# A minibinder at the loops and helix of an actinomycete cyclase/dehydrase

A phenylalanine, set on a loop just after a glycine and a proline, marked this site on a cyclase/dehydrase from Actinomycetes. A second hydrophobic loop, a helix and several strands completed the surface.

Target sequence: MADESTQSIVVDAPAEQIMAVIADFAAYPTWAAAVKQTEVLSRFEDGRGEQVTFTLDAGPFKDVYTLAYDWADDGLSVDWNLVKGQMQRSQKGRYALSEANGRTTVTYTLSVQLVVPMIGLFRRKAEKMVMDTALKELKRRVEQH

Starting binder sequence: SEEMLKKILEYAKGNPDLMNLLKEIPDYEIDQAKKKGGATPEEVYEAISQQIYEAFALVALNQ

Predicted complex (target, then binder):
Amino acid sequence: MADESTQSIVVDAPAEQIMAVIADFAAYPTWAAAVKQTEVLSRFEDGRGEQVTFTLDAGPFKDVYTLAYDWADDGLSVDWNLVKGQMQRSQKGRYALSEANGRTTVTYTLSVQLVVPMIGLFRRKAEKMVMDTALKELKRRVEQH
Amino acid sequence: SEEMLKKILEYAKGNPDLMNLLKEIPDYEIDQAKKKGGATPEEVYEAISQQIYEAFALVALNQ
């Protein structure tokens, strides 16, 4: 149950701007280094992606997986879970935004279970590295635009 | 496989944090084998290889 990793970063932007970047899946290949392609399979009535397929190409690994998104009405959080993927048994993730003084703390929570089990100590360290990279790329993207 | 491990280590040279993580795995597995006893060298090698592969795969997913 509580097998989740959490990381935060401060982004010099309002929460609305950050959430807009998170929701713009078509742009991910231009700023998220591992993301080769995205495909929005379905959308909610407000136009935000509901199911999105990601194509990743990272060294010797290539993966295609689909995430289902749940966007909070207040625009301050988004959750997702794995619908389908070859290398992962499950994934749950969340961005939560807390804005103060024109700056926003972005908290990323992630839990990944691979098809082949991994020792929890090393899995948590790997998840931290993934989340740290994702948060830094998001910060860079938001602050450059 | 040994070829996959070589590719993983070559890729990790460009990422010091990943390299440090991968280097911790052999020491951990050897220490666990000493504590439990009875593990063959082949079993220890396979445990190390499996954890390196899995750590690299997780990082490569790049969320």
């Amino acid at each position: 149950m509580a097998d989740e990793s959490t990381q935060s970063i401060v982004v010099d932007a309002p929460a609305e701007q950050i959430m807009a970047v998170i929701a713009d899946f078509a742009a991910y290949p231009t700023w998220a280094a591992a993301v080769k392609q995205t495909e929005v399979l379905s959308r909610f009535e407000d136009g935000r992606g509901e199911q999105v397929t990601f194509t990743l190409d990272a060294g010797p690994f290539k993966d295609v997986y689909t995430l289902a998104y749940d966007w909070a009405d207040d625009g301050l959080s988004v959750d997702w879970n794995l619908v389908k993927g070859q290398m992962q048994r499950s994934q749950k993730g969340r961005y939560a935004l807390s804005e103060a003084n024109g700056r926003t703390t972005v908290t990323y929570t992630l839990s990944v279970q691979l098809v082949v089990p991994m020792i929890g100590l090393f899995r948590r360290k790997a998840e931290k590295m993934v989340m740290d990279t994702a948060l830094k790329e998001l910060k860079r993207r938001v602050e450059q635009h | 496989s040994e070829e996959m491990l070589k590719k993983i280590l070559e890729y990790a040279k460009g990422n010091p944090d990943l390299m440090n993580l991968l280097k911790e795995i052999p020491d951990y597995e050897i220490d666990q084998a000493k504590k439990k006893g009875g593990a063959t060298p082949e079993e220890v090698y396979e445990a190390i290889s499996q954890q390196i592969y899995e750590a690299f795969a997780l990082v490569a997913l790049n969320q």

Nothing was measured in a lab: the structures were predicted, and each effect was judged from the computed interface.

In the starting model, the binder's first helix lay against target residues Ala58, Gly59 and Pro60. Its second followed the target helix from Phe122 to Met129. Its third reached the loop phenylalanine, Phe61, along with the Val116 to Ile119 loop, the target helix and the strands.

## The target helix and the flanking loops

The first variant, Leu21Trp, lowered predicted affinity. Leu21, on the binder's second helix, had nestled among the target's Phe122, Lys125, Ala126 and Met129. With tryptophan the binder could not be placed reliably, perhaps because the double ring was too large for that space.

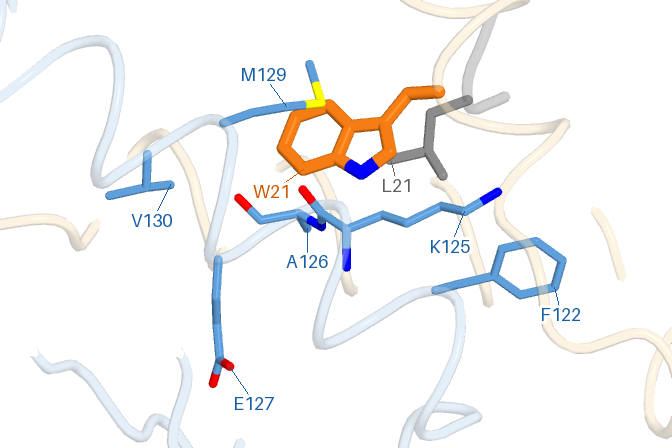
Leu21Trp overlaid on the earlier pose, with the old side chain gray, the new one orange and target residues, including Phe122, Lys125, Ala126 and Met129, blue. These views use one predicted model apiece and draw its polar contacts as dashes; the text counts only contacts that most of the models share.

Predicted affinity also fell with Ile25Tyr, one turn along. The isoleucine had rested against target Phe122, and the variant had no dependable binding mode. A longer, polar-tipped ring may have fitted poorly there.

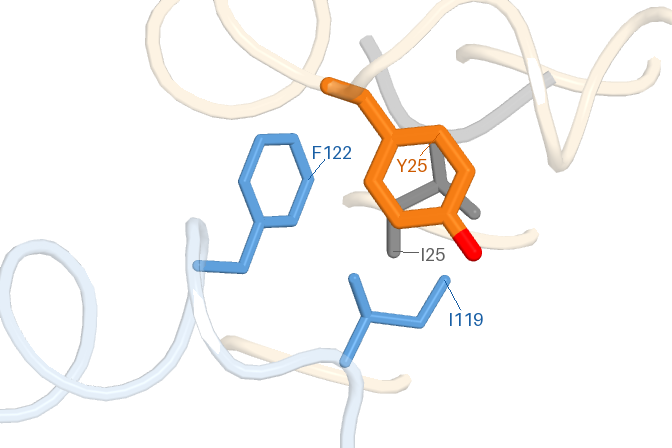
Ile25Tyr beside target Ile119 and Phe122.

Leu18Phe + Gln63Ile brought a fall in predicted affinity. Binder Leu18 had contacted target Met129, while the terminal Gln63 only grazed Val130 and Ala134. The resulting complex was too uncertain to show which mutation mattered.

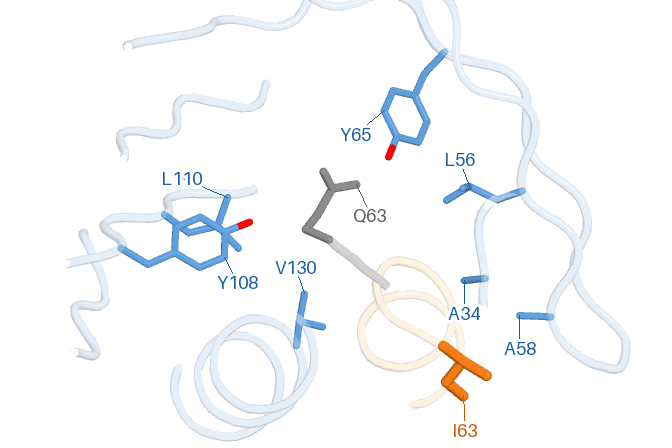
Gln63Ile overlaid on the earlier pose, near target Ala34, Leu56, Tyr65 and Val130.

With Tyr11Glu + Leu58Arg, predicted affinity dropped. Binder Tyr11 had covered target Ala58 and Gly59, and Leu58, on the third helix, had met Val112, Ala126 and Glu127. Both mutations put charge into packing positions, a plausible reason why the binder's placement became doubtful.

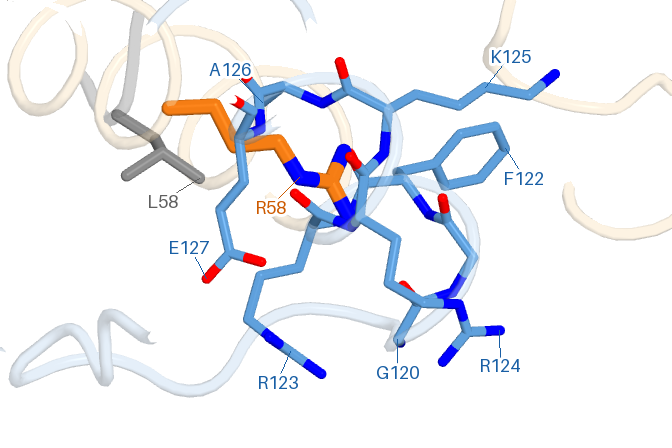
Leu58Arg overlaid on the earlier pose, along target Gly120 to Glu127.

Tyr53Met + Leu58Arg likewise reduced predicted affinity. Binder Tyr53 had leaned on target Phe61, and no trustworthy arrangement emerged for the variant. The recurring arginine was a natural suspect, although it was never tested alone.

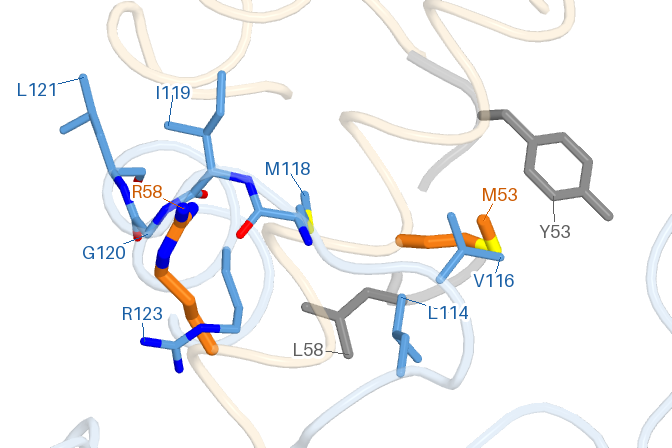
Tyr53Met + Leu58Arg overlaid on the earlier pose, near target Leu114, Val116, Met118 and Arg123.

Glu29Ile raised predicted affinity and became the best design so far. On the second helix, the glutamate had hardly reached target Ile119, whereas isoleucine settled against it, probably giving that hydrophobic side chain a better-matched partner. Elsewhere, binder Leu61 gained contact with target Lys62, and Leu58 lost contact with Glu127.

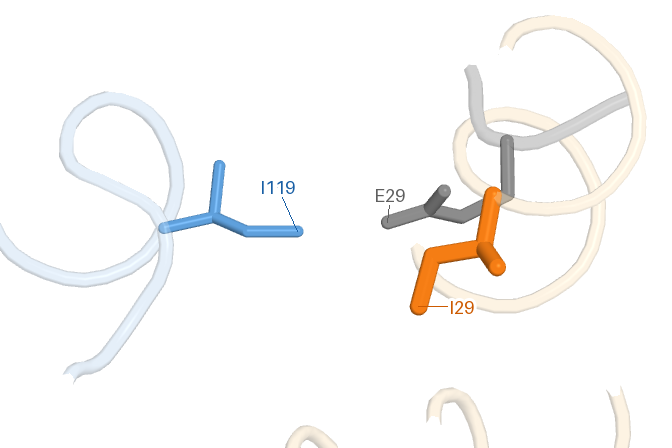
Glu29Ile beside target Ile119.

On that background, Leu58Lys sent predicted affinity sharply down. The leucine had been surrounded by target Val112, Met118, Arg123 and Ala126, and lysine left the docking unresolved. Burying a positive charge among mostly nonpolar neighbours was probably costly, consistent with both arginine variants.

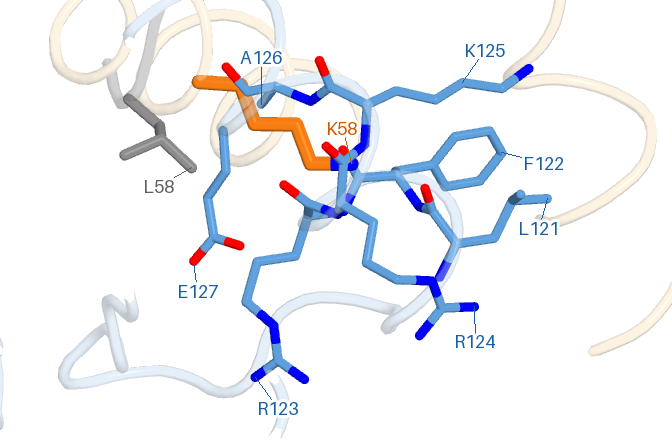
Leu58Lys overlaid on the earlier pose, along target Leu121 to Glu127.

Predicted affinity fell steeply with Leu21Ala. A methyl group presumably could not fill the space leucine had occupied between target Phe122, Lys125, Ala126 and Met129, and the binder had no reliable position. Together with the tryptophan result, this suggested a preferred size range.

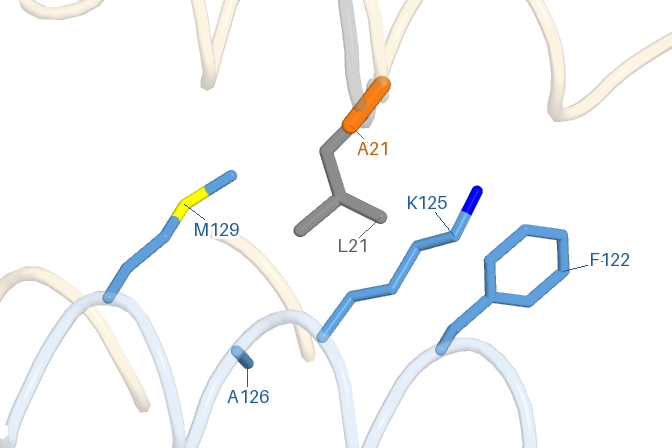
Leu21Ala overlaid on the earlier pose, facing target Phe122, Lys125, Ala126 and Met129.

Leu21Gln + Ile25Trp also caused a large fall in predicted affinity. Two binder residues that had shared target Phe122 changed together, one becoming polar and the other much bulkier. Either could have disrupted the packing, and the model was too uncertain to say.

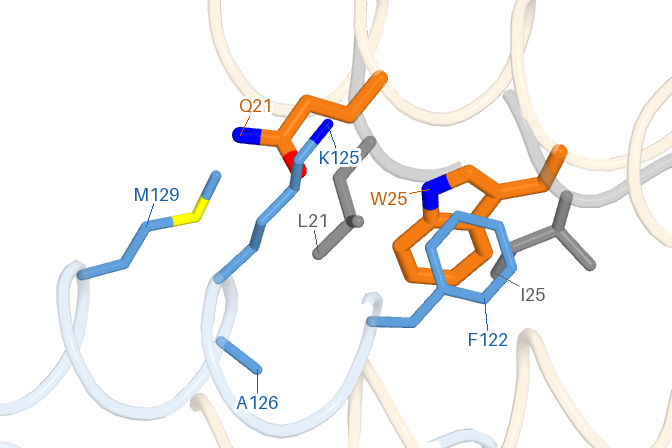
Leu21Gln + Ile25Trp overlaid on the earlier pose, facing target Phe122, Lys125, Ala126 and Met129.

## Between Val116 and the Phe61 loop

Glu54Ala produced a large rise in predicted affinity and was carried forward with Ile29. The glutamate, on the third helix, had pressed against target Leu114, Val116 and Met118, none of which could offset its charge. Alanine kept the latter two contacts, and binder Leu58 regained target Glu127. The likely benefit was removing a carboxylate from a hydrophobic patch.

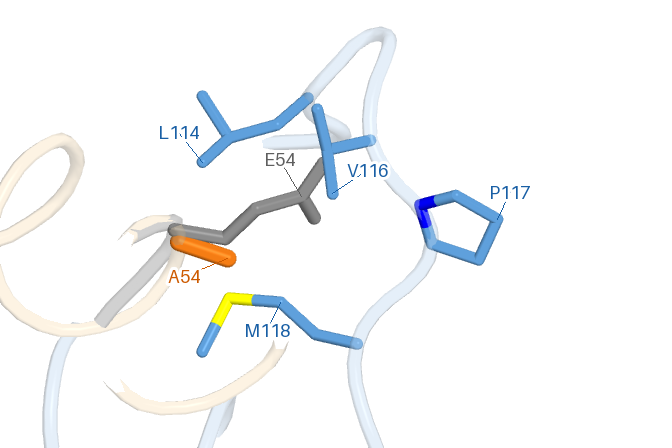
Glu54Ala against target Leu114, Val116, Pro117 and Met118.

Ile25Glu + Ala57Leu lowered predicted affinity greatly. The pair introduced charge where binder Ile25 had met target Phe122, and bulk where Ala57 had sat against Phe61. Either might explain why no convincing complex formed in the model.

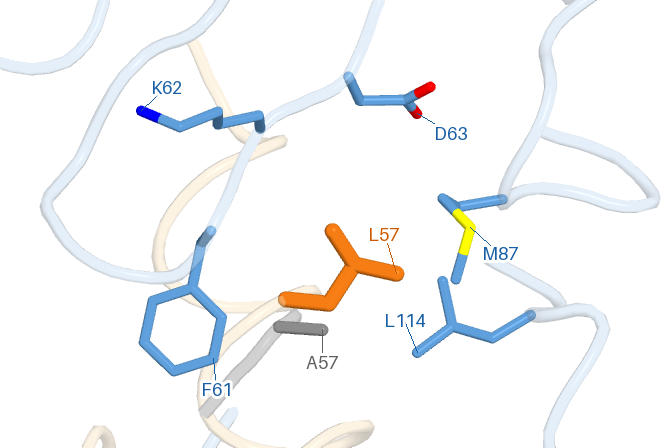
Ala57Leu near target Phe61, Asp63, Met87 and Leu114.

For Lys7Arg + Asp17Phe, predicted affinity fell. Arginine preserved the first helix's contact with target Pro60, and phenylalanine lay against Met129, which the aspartate had only brushed. These contacts did not explain the loss.

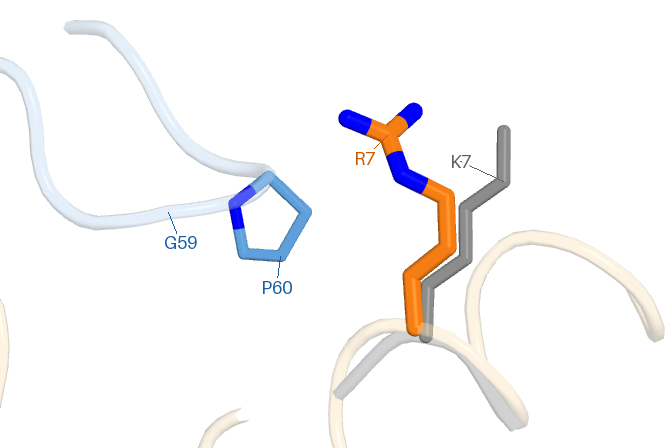
Lys7Arg beside target Gly59 and Pro60.

Predicted affinity rose with Tyr11Gln + Phe56Ala, making this the best design so far. Glutamine gave up most of the tyrosine's contact with target Ala58 to Pro60, and Ala56 kept Phe61 but lost Pro60. Meanwhile, binder Ala60 reached target Phe61, and Asp17 met Met129. Removing bulk may have let the third helix settle against the loop, though neither mutation was isolated.

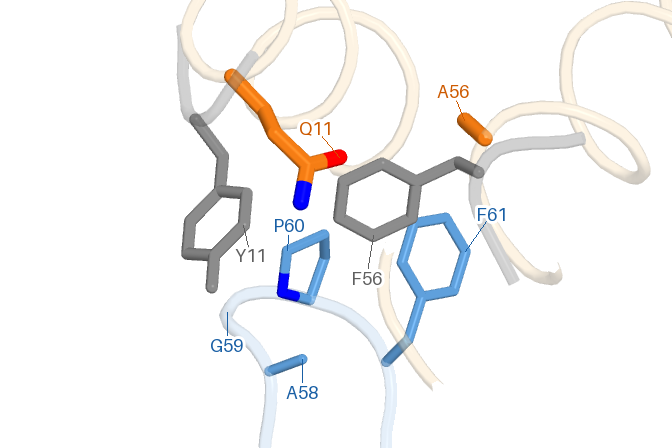
Tyr11Gln + Phe56Ala around target Ala58, Gly59, Pro60 and Phe61.

Ile8Phe, on the first helix, cut predicted affinity sharply. Both side chains touched target Phe61, but the binder's Lys7, Tyr28 and Leu58 lost Pro60, Leu121 and Glu127 respectively, while Leu58 picked up Arg123. Such scattered changes suggested that the ring had shifted the binder's seating.

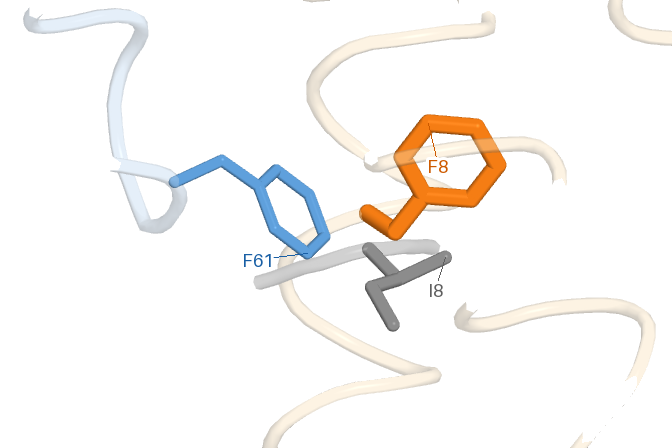
Ile8Phe beside target Phe61.

## Loop backbone, strands and helix face

Gln51His + Val59Ile led to a steep fall in predicted affinity. Binder Gln51 had hydrogen-bonded to the backbone of target Pro117 and Ile119. Histidine kept only the Ile119 bond, although binder Gln50 took up one to Pro117. Ile59 added target Val130 to its contacts with Ala126 and Met129, but binder Ile29 lost Ile119 and Leu58 lost Met118. Either mutation may have loosened the fit along that loop.

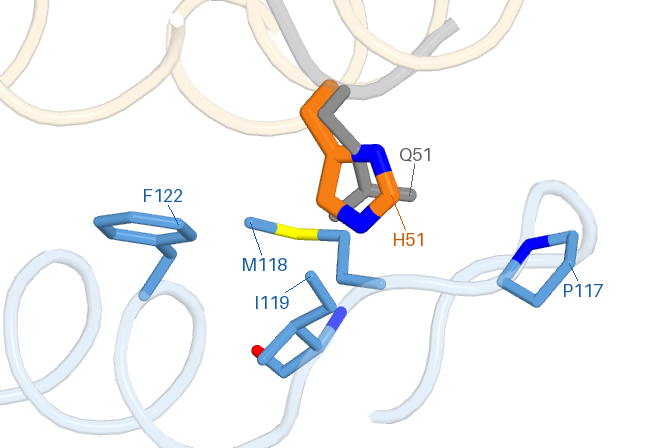
Gln51His near target Pro117, Met118, Ile119 and Phe122.

Predicted affinity dropped heavily with Leu61Ala. This leucine, at the end of the binder's third helix, had spanned target Leu56, Phe61, Lys62, Asp63 and Met87. Alanine only skimmed the surface, probably leaving a gap against the strands.

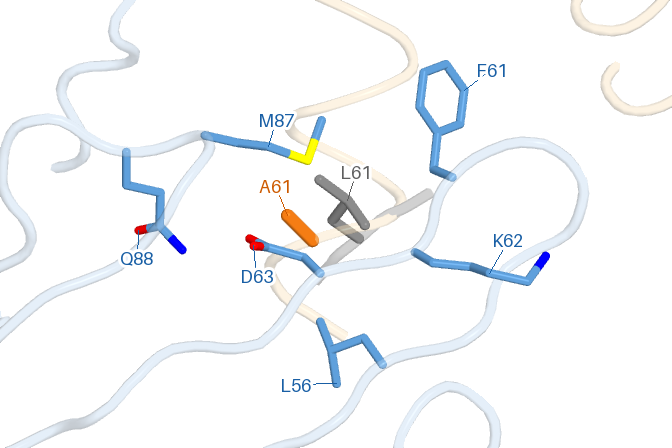
Leu61Ala among target Leu56, Phe61, Lys62, Asp63 and Met87.

Gln11Tyr + Leu21Phe raised predicted affinity, and both mutations were kept. The restored tyrosine again covered target Ala58, Gly59 and Pro60. Phe21 retained Phe122, Lys125 and Ala126 and reached Met129, which leucine no longer did in this background, while binder Asp17 lost that contact. Phenylalanine may have filled a space too small for tryptophan, but the gain could not be assigned to either mutation alone.

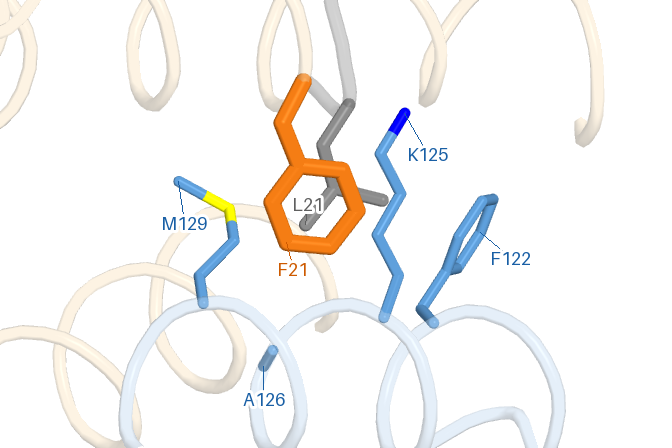
Leu21Phe against target Phe122, Lys125, Ala126 and Met129.

With Lys7Tyr + Gln51Ile, predicted affinity fell a long way. Binder Lys7 had touched target Pro60, and an isoleucine side chain could not replace Gln51's hydrogen bonds to the target backbone. Their loss was a plausible cause, but the complex was poorly defined and the tyrosine may have contributed.

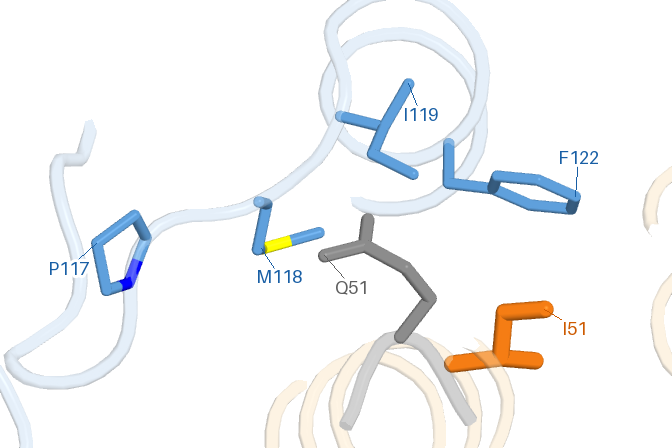
Gln51Ile near target Pro117, Met118, Ile119 and Phe122.

## The whole interface

The best design overall was the Gln11Tyr + Leu21Phe variant, which differed from the start by Leu21Phe + Glu29Ile + Glu54Ala + Phe56Ala. Its predicted affinity was far higher than the starting design's, and its interface was modelled with confidence.

Final binder sequence: SEEMLKKILEYAKGNPDLMNFLKEIPDYIIDQAKKKGGATPEEVYEAISQQIYAAAALVALNQ

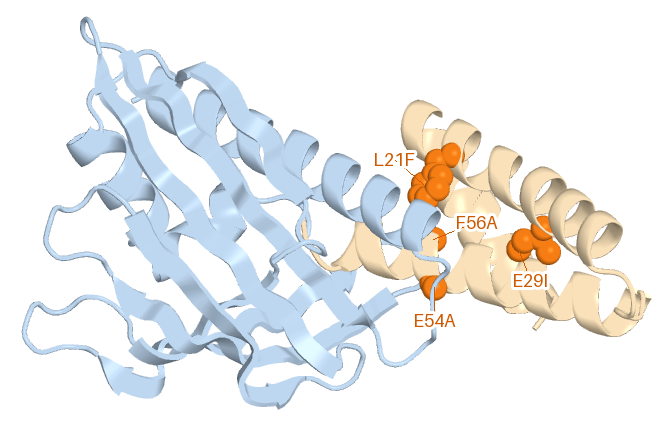
The final complex, with the target pale blue, the binder pale orange and side chains that differ from the start as orange spheres.

The predictions favored a largely hydrophobic binder face with closely matched side-chain sizes. Along the target helix, that meant phenylalanine or leucine at binder position 21, isoleucine at 25 and leucine at 58. Leucine at 61 covered the strands. The target's Val116 to Ile119 loop was best served by isoleucine at 29, alanine at 54 and a glutamine at 51 to hydrogen-bond with its backbone. Around the target's Phe61 loop, the favored design combined Ile8 and Tyr11 with alanines at 56, 57 and 60, although none of those alanines was tested separately.

The predictions argued against glutamate at binder positions 29 and 54, positive charge at 58, trimming 21 or 61 to alanine, and bulky rings such as phenylalanine at 8, tryptophan at 21 or tyrosine at 25.